# Fitting a minibinder to an ArsR family regulator

The starting design is a 76-residue helical minibinder that rests its second and third helices against a putative ArsR family transcriptional regulator from Pseudomonadota. All structures and effects here are computed, with each effect obtained by comparing predicted interfaces rather than by measurement.

Target sequence: MTVQLLGSIRQLFGEAGLDKLIDQRSVETRANYLAALKPMKGLKARLTKLAEIRSAEGYMAELQKDGRDWLLLENHCPICAAARTCQGFCRAELQLFAEIVGDEGVIVREEHVLAGARRCAYRITPAAK

Starting binder sequence: SARFIRQLENIIRKLERLLSEATDFFDRAEIRMIIDILKTMVNAVKKGVDFSEESKNEFIRIVRRMLRELRRIVHN

This is the structural model for those sequences.
């Protein structure tokens, strides 16, 4: 259904209309996430809260420790089937997570469903103290 | 644009009720994403993004069809 909905938006409102909606959603998501994360002190607390928010949105997110790194795992993606045609969602997601990590670390997308992985995985390497 | 907003808000309320009835994890995740996209559309239109009446009418027809299909899936 989500694939069909996004395809319909592109067909009826054009690429520009779809891009405006992706941008508007990104602005709204950023505002909501940053507000929810504002009281969280430190990288671990923010990543823990982020995983809770993502799970509530249907991503089946979990946070794991791997050595000095954090792994944010998203075991389901509600938009995965549509993401090849709407890569703006994936770009906006990584950009937001990088902003949440900020100067406290480096984040990379280590596994990606669009690249054939069974899930999306983000690796967060904390910055040196 | 007021009519389009009211139509979308009505569909959103019906989807929110359907979400409360759904038990399958993947059904719930898809319904939530559809609700989120429709809410984003409402907010964009409220902020002055404009679309043709023909495109808006066709979009409402498509989304109503999706609501019917989601109801069949959830109540199956």
């Amino acid at each position: 259904m989500t694939v069909q909905l996004l395809g319909s938006i592109r067909q009826l409102f054009g690429e520009a209309g779809l891009d405006k909606l992706i941008d508007q959603r990104s602005v709204e998501t950023r505002a909501n996430y940053l507000a929810a994360l504002k009281p969280m002190k430190g990288l671990k607390a923010r990543l823990t809260k982020l995983a809770e928010i993502r799970s509530a949105e249907g991503y089946m997110a979990e946070l794991q420790k791997d050595g000095r790194d954090w792994l944010l795992l998203e075991n389901h993606c509600p938009i995965c089937a549509a993401a090849r045609t709407c890569q703006g969602f994936c770009r906006a997601e990584l950009q937001l997570f990088a902003e949440i990590v900020g100067d406290e670390g480096v984040i990379v997308r280590e596994e990606h469903v669009l690249a054939g992985a069974r899930r999306c995985a983000y690796r967060i390497t904390p910055a040196a103290k | 644009s007021a009519r389009f907003i009211r139509q979308l808000e009505n569909i959103i309320r019906k989807l929110e009720r359907l979400l409360s009835e759904a038990t399958d994890f993947f059904d719930r995740a898809e319904i939530r994403m559809i609700i989120d996209i429709l809410k984003t559309m409402v907010n964009a239109v409220k902020k002055g993004v404009d679309f043709s009446e023909e495109s808006k009418n066709e979009f409402i027809r498509i989304v109503r069809r999706m609501l019917r299909e989601l109801r069949r899936i959830v109540h199956n």

The binder's third helix lies along the target's N-terminal stretch, from M1 to F13. Its second helix shares that surface and also reaches target L21, Q24, R25 and E28, and the loops around G58 and H76. Each step makes substitutions in the parent, meaning the best design so far, and is compared with it.

## 1. Positions 29, 30 and 34

Q: What happens with A to V at position 29, E to R at 30 and I to L at 34? Binder A29 grazes target G58 and P78, E30 hydrogen-bonds to the backbone of target M1 and T2, and I34 touches target M1 and L5.

A: The set is predicted to be deleterious. V29 meets target G58, but R30 finds no stable partner and L34 keeps only target L5. Losing the backbone hydrogen bonds, which arginine's side chain cannot accept, may contribute.

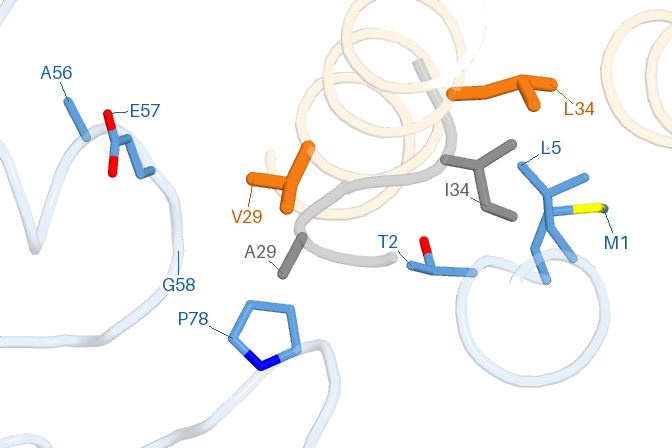
A29V and I34L near target M1, L5 and G58, with old side chains gray, new ones orange and target residues blue. Only one of the repeated predictions is pictured each time, with dashes for its possible hydrogen bonds; the text follows the consensus of the predictions, so the two can differ.

## 2. Positions 34 and 66

Q: How about I to F at position 34 and M to V at 66? Both old residues touch target M1 and L5, and binder M66 also reaches target Q4.

A: The predicted effect is negative. F34 adds target T2, but V66 retains only target M1, and binder L38 loses target L5. Poorer packing around that leucine is a plausible cause.

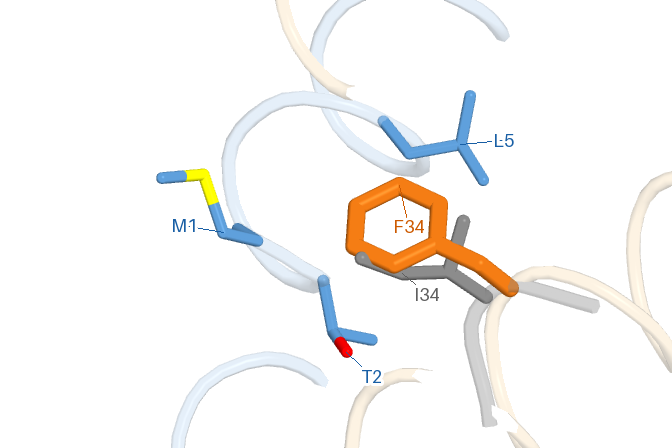
I34F beside target M1, T2 and L5.

## 3. Positions 36, 41 and 59

Q: What follows from D to K at position 36, M to I at 41 and F to H at 59? Binder D36 has no lasting contact, M41 meets target I9, F13 and L21, and F59 covers target L5, I9, L12 and F13.

A: These are predicted to diminish binding sharply. K36 forms a salt bridge with target E57, but I41 loses target F13, and the more polar H59 holds only that residue. The new charge pair probably cannot repay the lost hydrophobic packing.

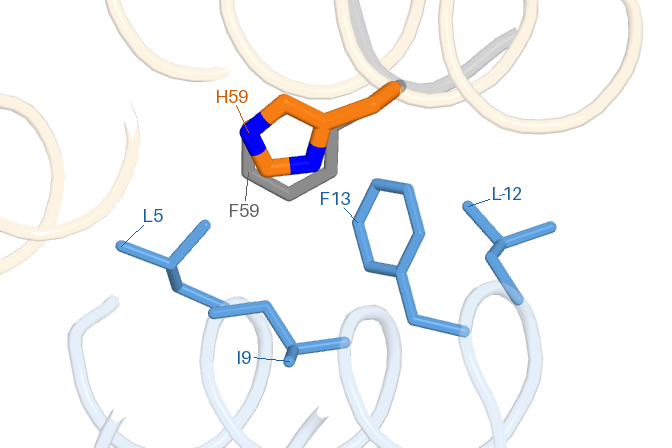
F59H with target L5, I9, L12 and F13.

## 4. Positions 59, 66 and 69

Q: How does the design take F to G at position 59, M to Q at 66 and E to D at 69? The old residues line the target's N-terminal stretch, with F59 spanning L5 to F13, M66 spanning M1 to L5, and E69 against M1.

A: The combination is predicted to be severely damaging, and the binder cannot be placed reliably. Glycine removes a large hydrophobic side chain and tends to destabilize helices, making it a suspect, though the other substitutions may share the blame.

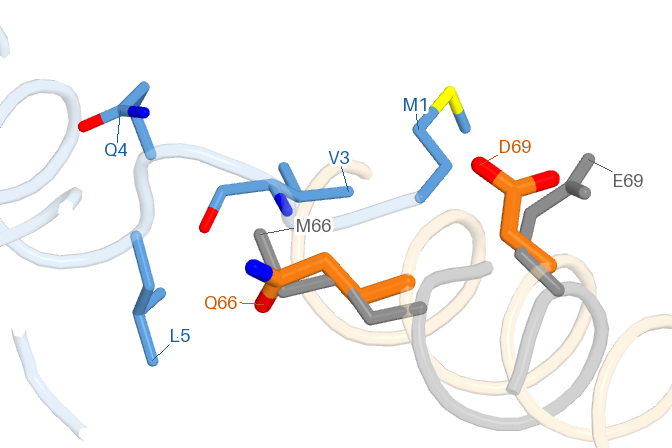
M66Q and E69D near target M1, Q4 and L5.

## 5. Positions 30, 36 and 66

Q: What about E to F at position 30, D to G at 36 and M to I at 66? Binder E30 bonds to the backbone of target M1 and T2, D36 has no regular partner, and M66 touches target M1, Q4 and L5.

A: The predicted effect is strongly negative, with no trustworthy arrangement of the complex. Phenylalanine cannot replace glutamate's hydrogen bonds, and glycine may weaken the binder's second helix.

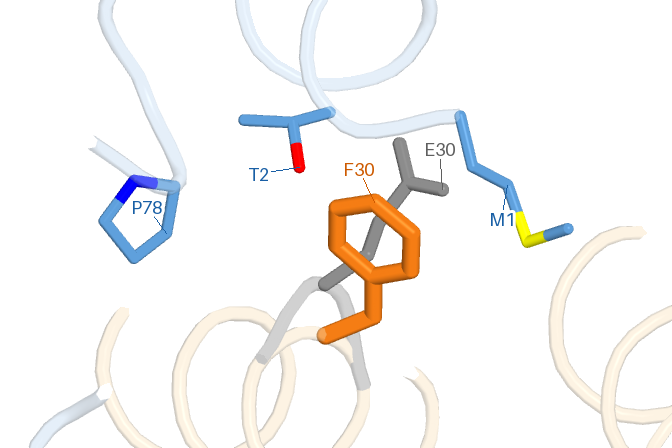
E30F near target M1, T2 and P78.

## 6. Positions 26 and 59

Q: What comes of F to N at position 26 and F to W at 59? Binder F26 rests on target H76, and F59 on target L5, I9, L12 and F13.

A: The pair is predicted to diminish binding. N26 leaves target H76 and only skims M60. W59 adds target S8, but binder I34, L38 and M41 all lose contacts, and binder D36 nears the like-charged target E28. The larger ring may shift its neighbours, or the loss at position 26 may matter more.

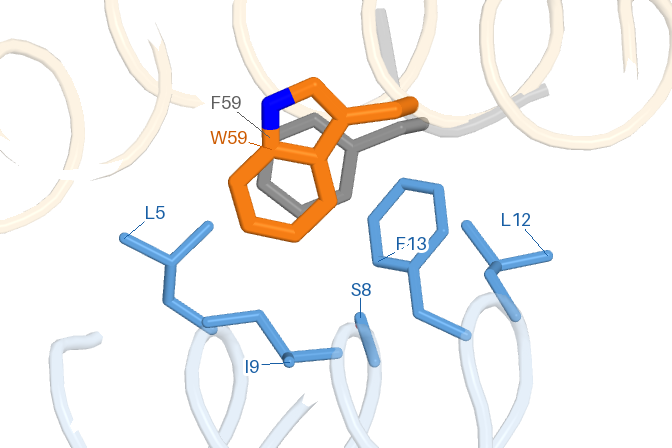
F59W with target L5, S8, I9, L12 and F13.

## 7. Positions 29, 30 and 36

Q: What happens with A to L at position 29, E to I at 30 and D to Y at 36? Binder A29 lightly touches target G58 and P78, E30 bonds to the backbone of target M1 and T2, and D36 has no settled contact.

A: This is predicted to be highly deleterious, leaving the binder's placement uncertain. The absence of E30's hydrogen bonds is again a candidate explanation, as is crowding by the larger side chains.

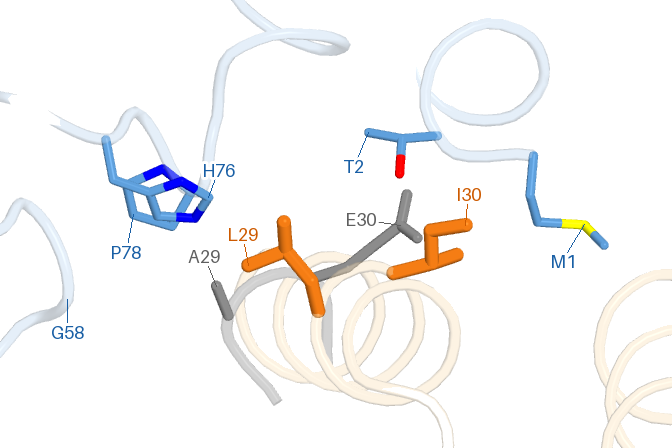
E30I and A29L near target M1, T2, G58 and P78.

## 8. Positions 40 and 69

Q: How do T to I at position 40 and E to M at 69 fare? Binder T40 sits against target L21, Q24 and R25, and E69 against target M1.

A: They are predicted to be damaging. Both new residues keep the same partners, so the contacts do not explain the result. Losing a hydroxyl beside the polar target Q24 and R25 is one possibility.

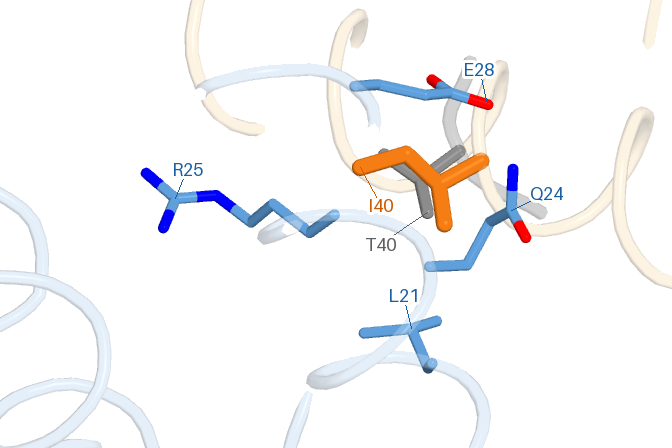
T40I with target L21, Q24, R25 and E28.

## 9. Position 41

Q: What does M to K at position 41 do alone? The binder's methionine lies among target I9, F13 and L21.

A: It is predicted to diminish binding drastically, and no dependable complex emerges. Lysine has a similar reach to methionine, but would probably bury a charge in a hydrophobic patch.

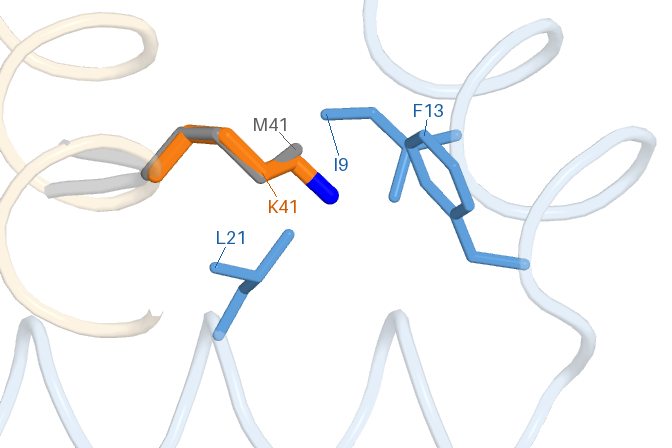
M41K laid onto the parent's pose, with target I9, F13 and L21.

## 10. Positions 26 and 32

Q: What about F to Y at position 26 and R to I at 32? Binder F26 touches target H76, while R32 brushes target A56.

A: The pair is predicted to be beneficial, and this variant becomes the parent. Y26 spans target M60 and H76, I32 leans on target E57, and binder M33 gains target T2 and Y59. Fuller coverage of the target's loops probably helps, though neither substitution is isolated.

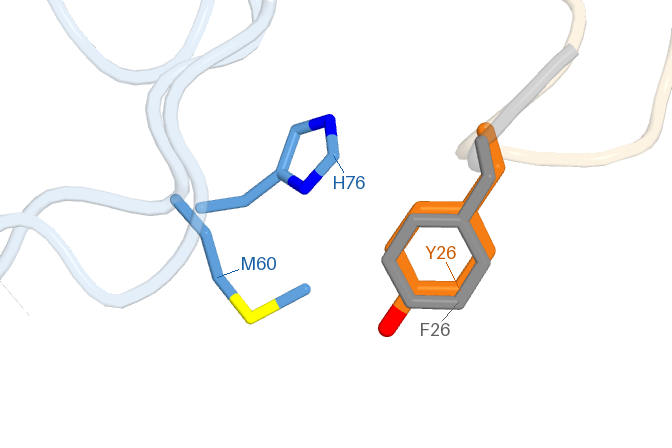
F26Y beside target M60 and H76.

## 11. Positions 32 and 43

Q: What follows from I to V at position 32 and N to V at 43? Binder I32 touches target E57, and N43 hydrogen-bonds to target E28.

A: The substitutions are predicted to be neutral, so the parent stays. V32 keeps target E57, while V43 trades the hydrogen bond for contact with target Q24. That bond appears replaceable.

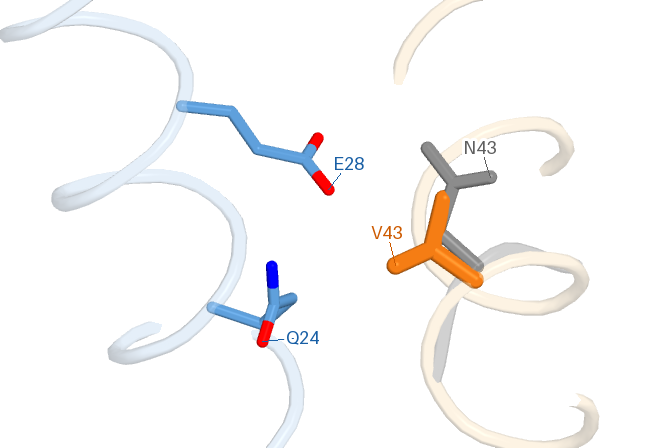
N43V with target Q24 and E28.

## 12. Position 44

Q: What does A to L at position 44 do? The binder's alanine only just reaches target Q24.

A: It is predicted to boost binding and is carried forward. L44 nestles against target K20, L21 and Q24, while binder I37 gains target L21 and binder K47 hydrogen-bonds to target Q24. Leucine likely fills space that alanine leaves empty, meeting both a hydrophobic side chain and the carbon stems of polar ones.

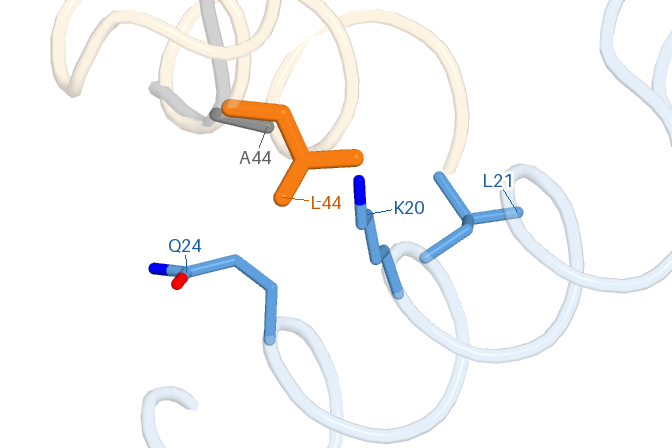
A44L with target K20, L21 and Q24.

## 13. Positions 34, 37 and 62

Q: How about I to S at position 34, I to F at 37 and I to T at 62? Binder I34 touches target M1 and L5, I37 touches target L5, L6 and L21, and I62 touches target S8.

A: The set is predicted to be tolerated, without displacing the parent. S34 and T62 make only faint contact, while F37 leaves target L5 but adds T2, R25, I79 and F89. The ring's gains may offset the losses at the smaller residues.

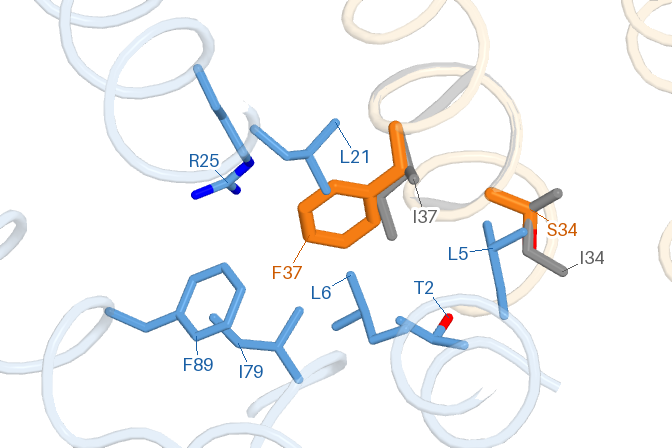
I37F and I34S near target T2, L5, L21, I79 and F89.

## 14. Position 69

Q: What does E to M at position 69 do by itself? The binder's glutamate lies against target M1.

A: No real change is predicted, and the parent stands. M69 touches the same residue, so charge seems unimportant here. This points to T40I as the likelier problem in step 8, although that step had a different parent.

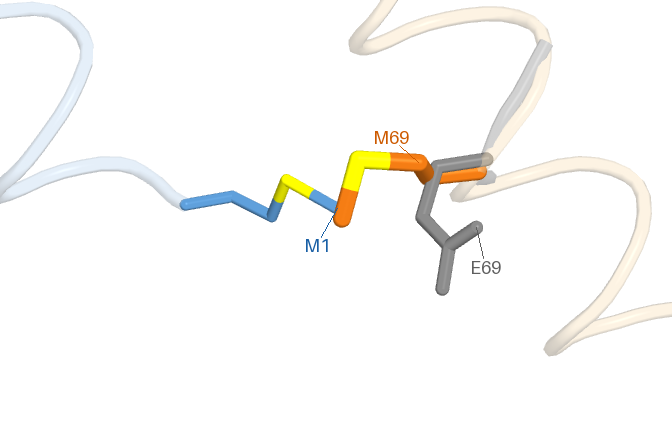
E69M beside target M1.

## 15. Positions 41 and 66

Q: What happens with M to L at position 41 and M to I at 66? In this parent, M41 touches target I9 and F13, and M66 touches target M1, Q4 and L5.

A: The pair is predicted to be neutral and is not kept. L41 holds only target F13, while I66 preserves methionine's partners. Both remain hydrophobic, which may be why the swaps cost little.

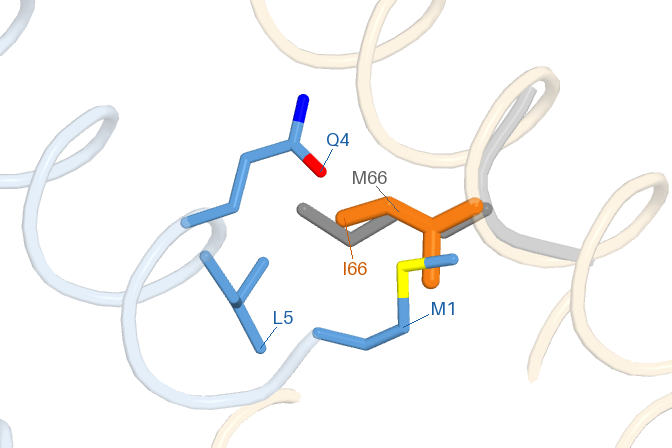
M66I with target M1, Q4 and L5.

## 16. Positions 66 and 69

Q: And M to I at position 66 with E to L at 69? Both old residues meet target M1, with M66 also reaching target Q4 and L5.

A: These are predicted to be tolerated, leaving the parent in place. I66 retains target M1 and L5, and L69 stays on target M1. The contact with target Q4 looks dispensable.

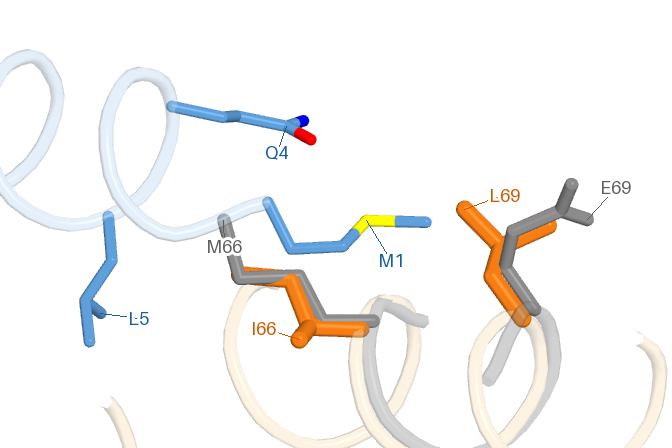
M66I and E69L with target M1, Q4 and L5.

## 17. Positions 40, 63 and 66

Q: What comes of T to W at position 40, V to W at 63 and M to N at 66? Binder T40 touches target L21, Q24 and R25 and now hydrogen-bonds to target E28. Binder V63 grazes target L5, and M66 covers target M1, Q4 and L5.

A: A large negative effect is predicted. W63 reaches target M1 and L5, but W40 keeps only target R25, and N66 only target M1. A salt bridge that the parent makes between binder D36 and target R25 also disappears. The tryptophans may wedge the surfaces apart, and asparagine is probably a poor partner for target L5.

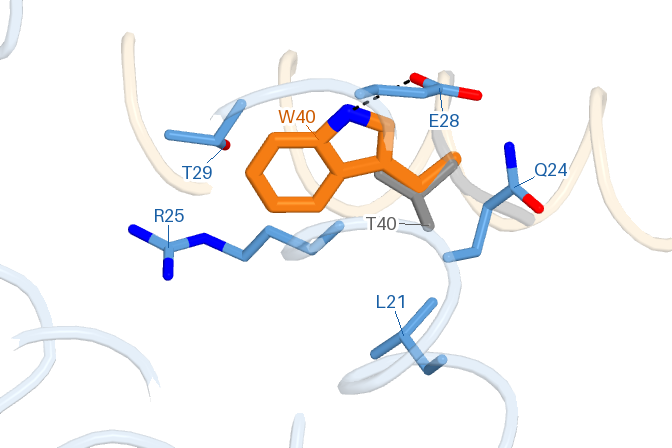
T40W near target L21, Q24, R25 and E28.

## 18. Positions 26, 47 and 56

Q: How do Y to L at position 26, K to L at 47 and K to L at 56 fare? Binder Y26 rests on target H76, K47 hydrogen-bonds to target Q24, and K56 skims target F13.

A: The predicted effect is neutral, so the parent remains. L26 keeps target H76, L47 gives up the hydrogen bond, and L56 settles against target F13. Small gains and losses may cancel, and position 26 does not seem to need an aromatic ring.

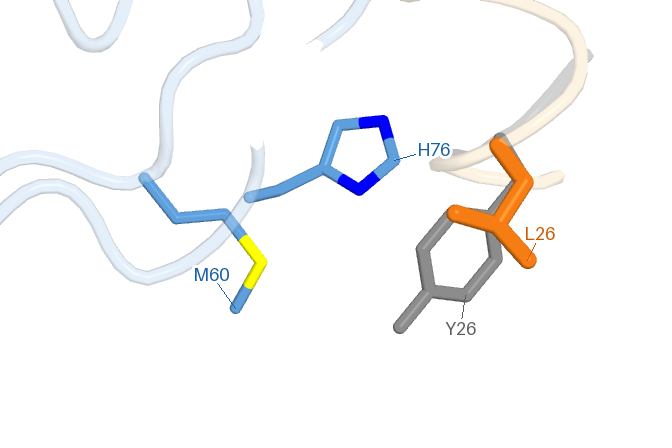
Y26L beside target M60 and H76.

## 19. Positions 36, 40 and 66

Q: What about D to S at position 36, T to S at 40 and M to I at 66? Binder D36 forms a salt bridge with target R25, while T40 touches target L21, Q24 and R25 and bonds to target E28. Binder M66 meets target M1, Q4 and L5.

A: The set is predicted to be advantageous and becomes the parent. S36 hydrogen-bonds to target R25, S40 leaves target L21 but keeps the bond to target E28, and I66 retains its predecessor's contacts. Since M66I appears in neutral steps, the serines are the likelier source of the gain, perhaps by fitting this polar patch more closely.

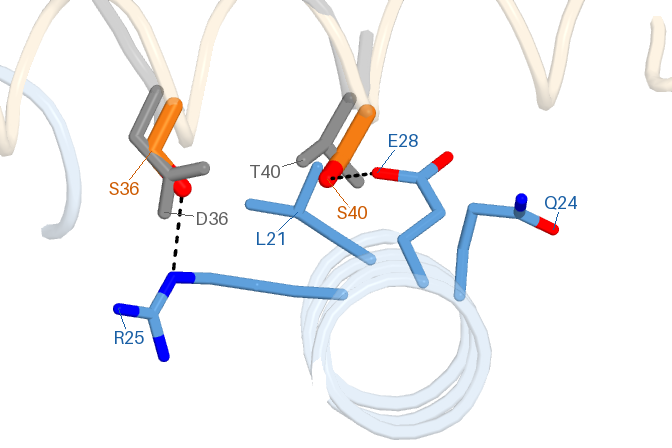
T40S and D36S with target L21, Q24, R25 and E28.

## What this target wants

The best design comes from step 19 and carries F26Y, R32I, D36S, T40S, A44L and M66I. It is predicted to bind far better than the starting design, with a confidently modelled interface.

Final binder sequence: SARFIRQLENIIRKLERLLSEATDFYDRAEIIMIISILKSMVNLVKKGVDFSEESKNEFIRIVRRILRELRRIVHN

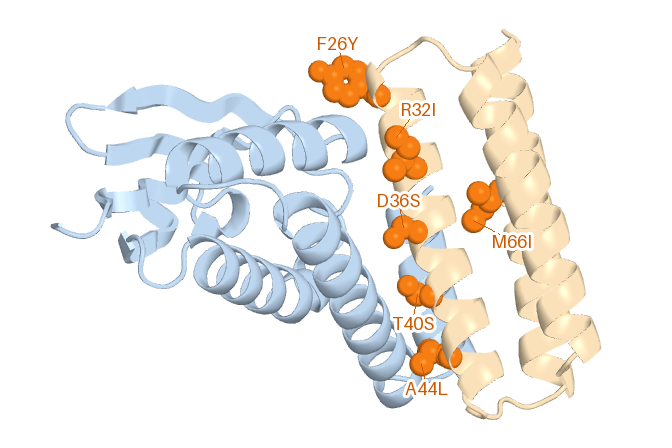
The final complex, with the target pale blue, the binder pale orange and side chains that differ from the start as orange spheres.

The predictions favor a hydrophobic centre over target L5, I9, L12, F13 and L21, with phenylalanine at binder position 59 and methionine or leucine at 41. They favor leucine at 44, against target K20, L21 and Q24, and methionine or isoleucine at 66, over target M1 and L5.

Around that centre, they favor glutamate at binder position 30 to hydrogen-bond with the target's N-terminal backbone, and small hydroxyl-bearing residues at 36 and 40 facing target R25 and E28. Tyrosine at 26 with isoleucine at 32 suits the region around target E57, M60 and H76. Binder positions 43, 47 and 69 appear more forgiving.

The clearest thing to avoid is lysine at binder position 41. Replacing E30 or F59, putting a bulkier hydrophobic residue at 40, or using a polar one at 66 also accompanies predicted losses, though always alongside other substitutions.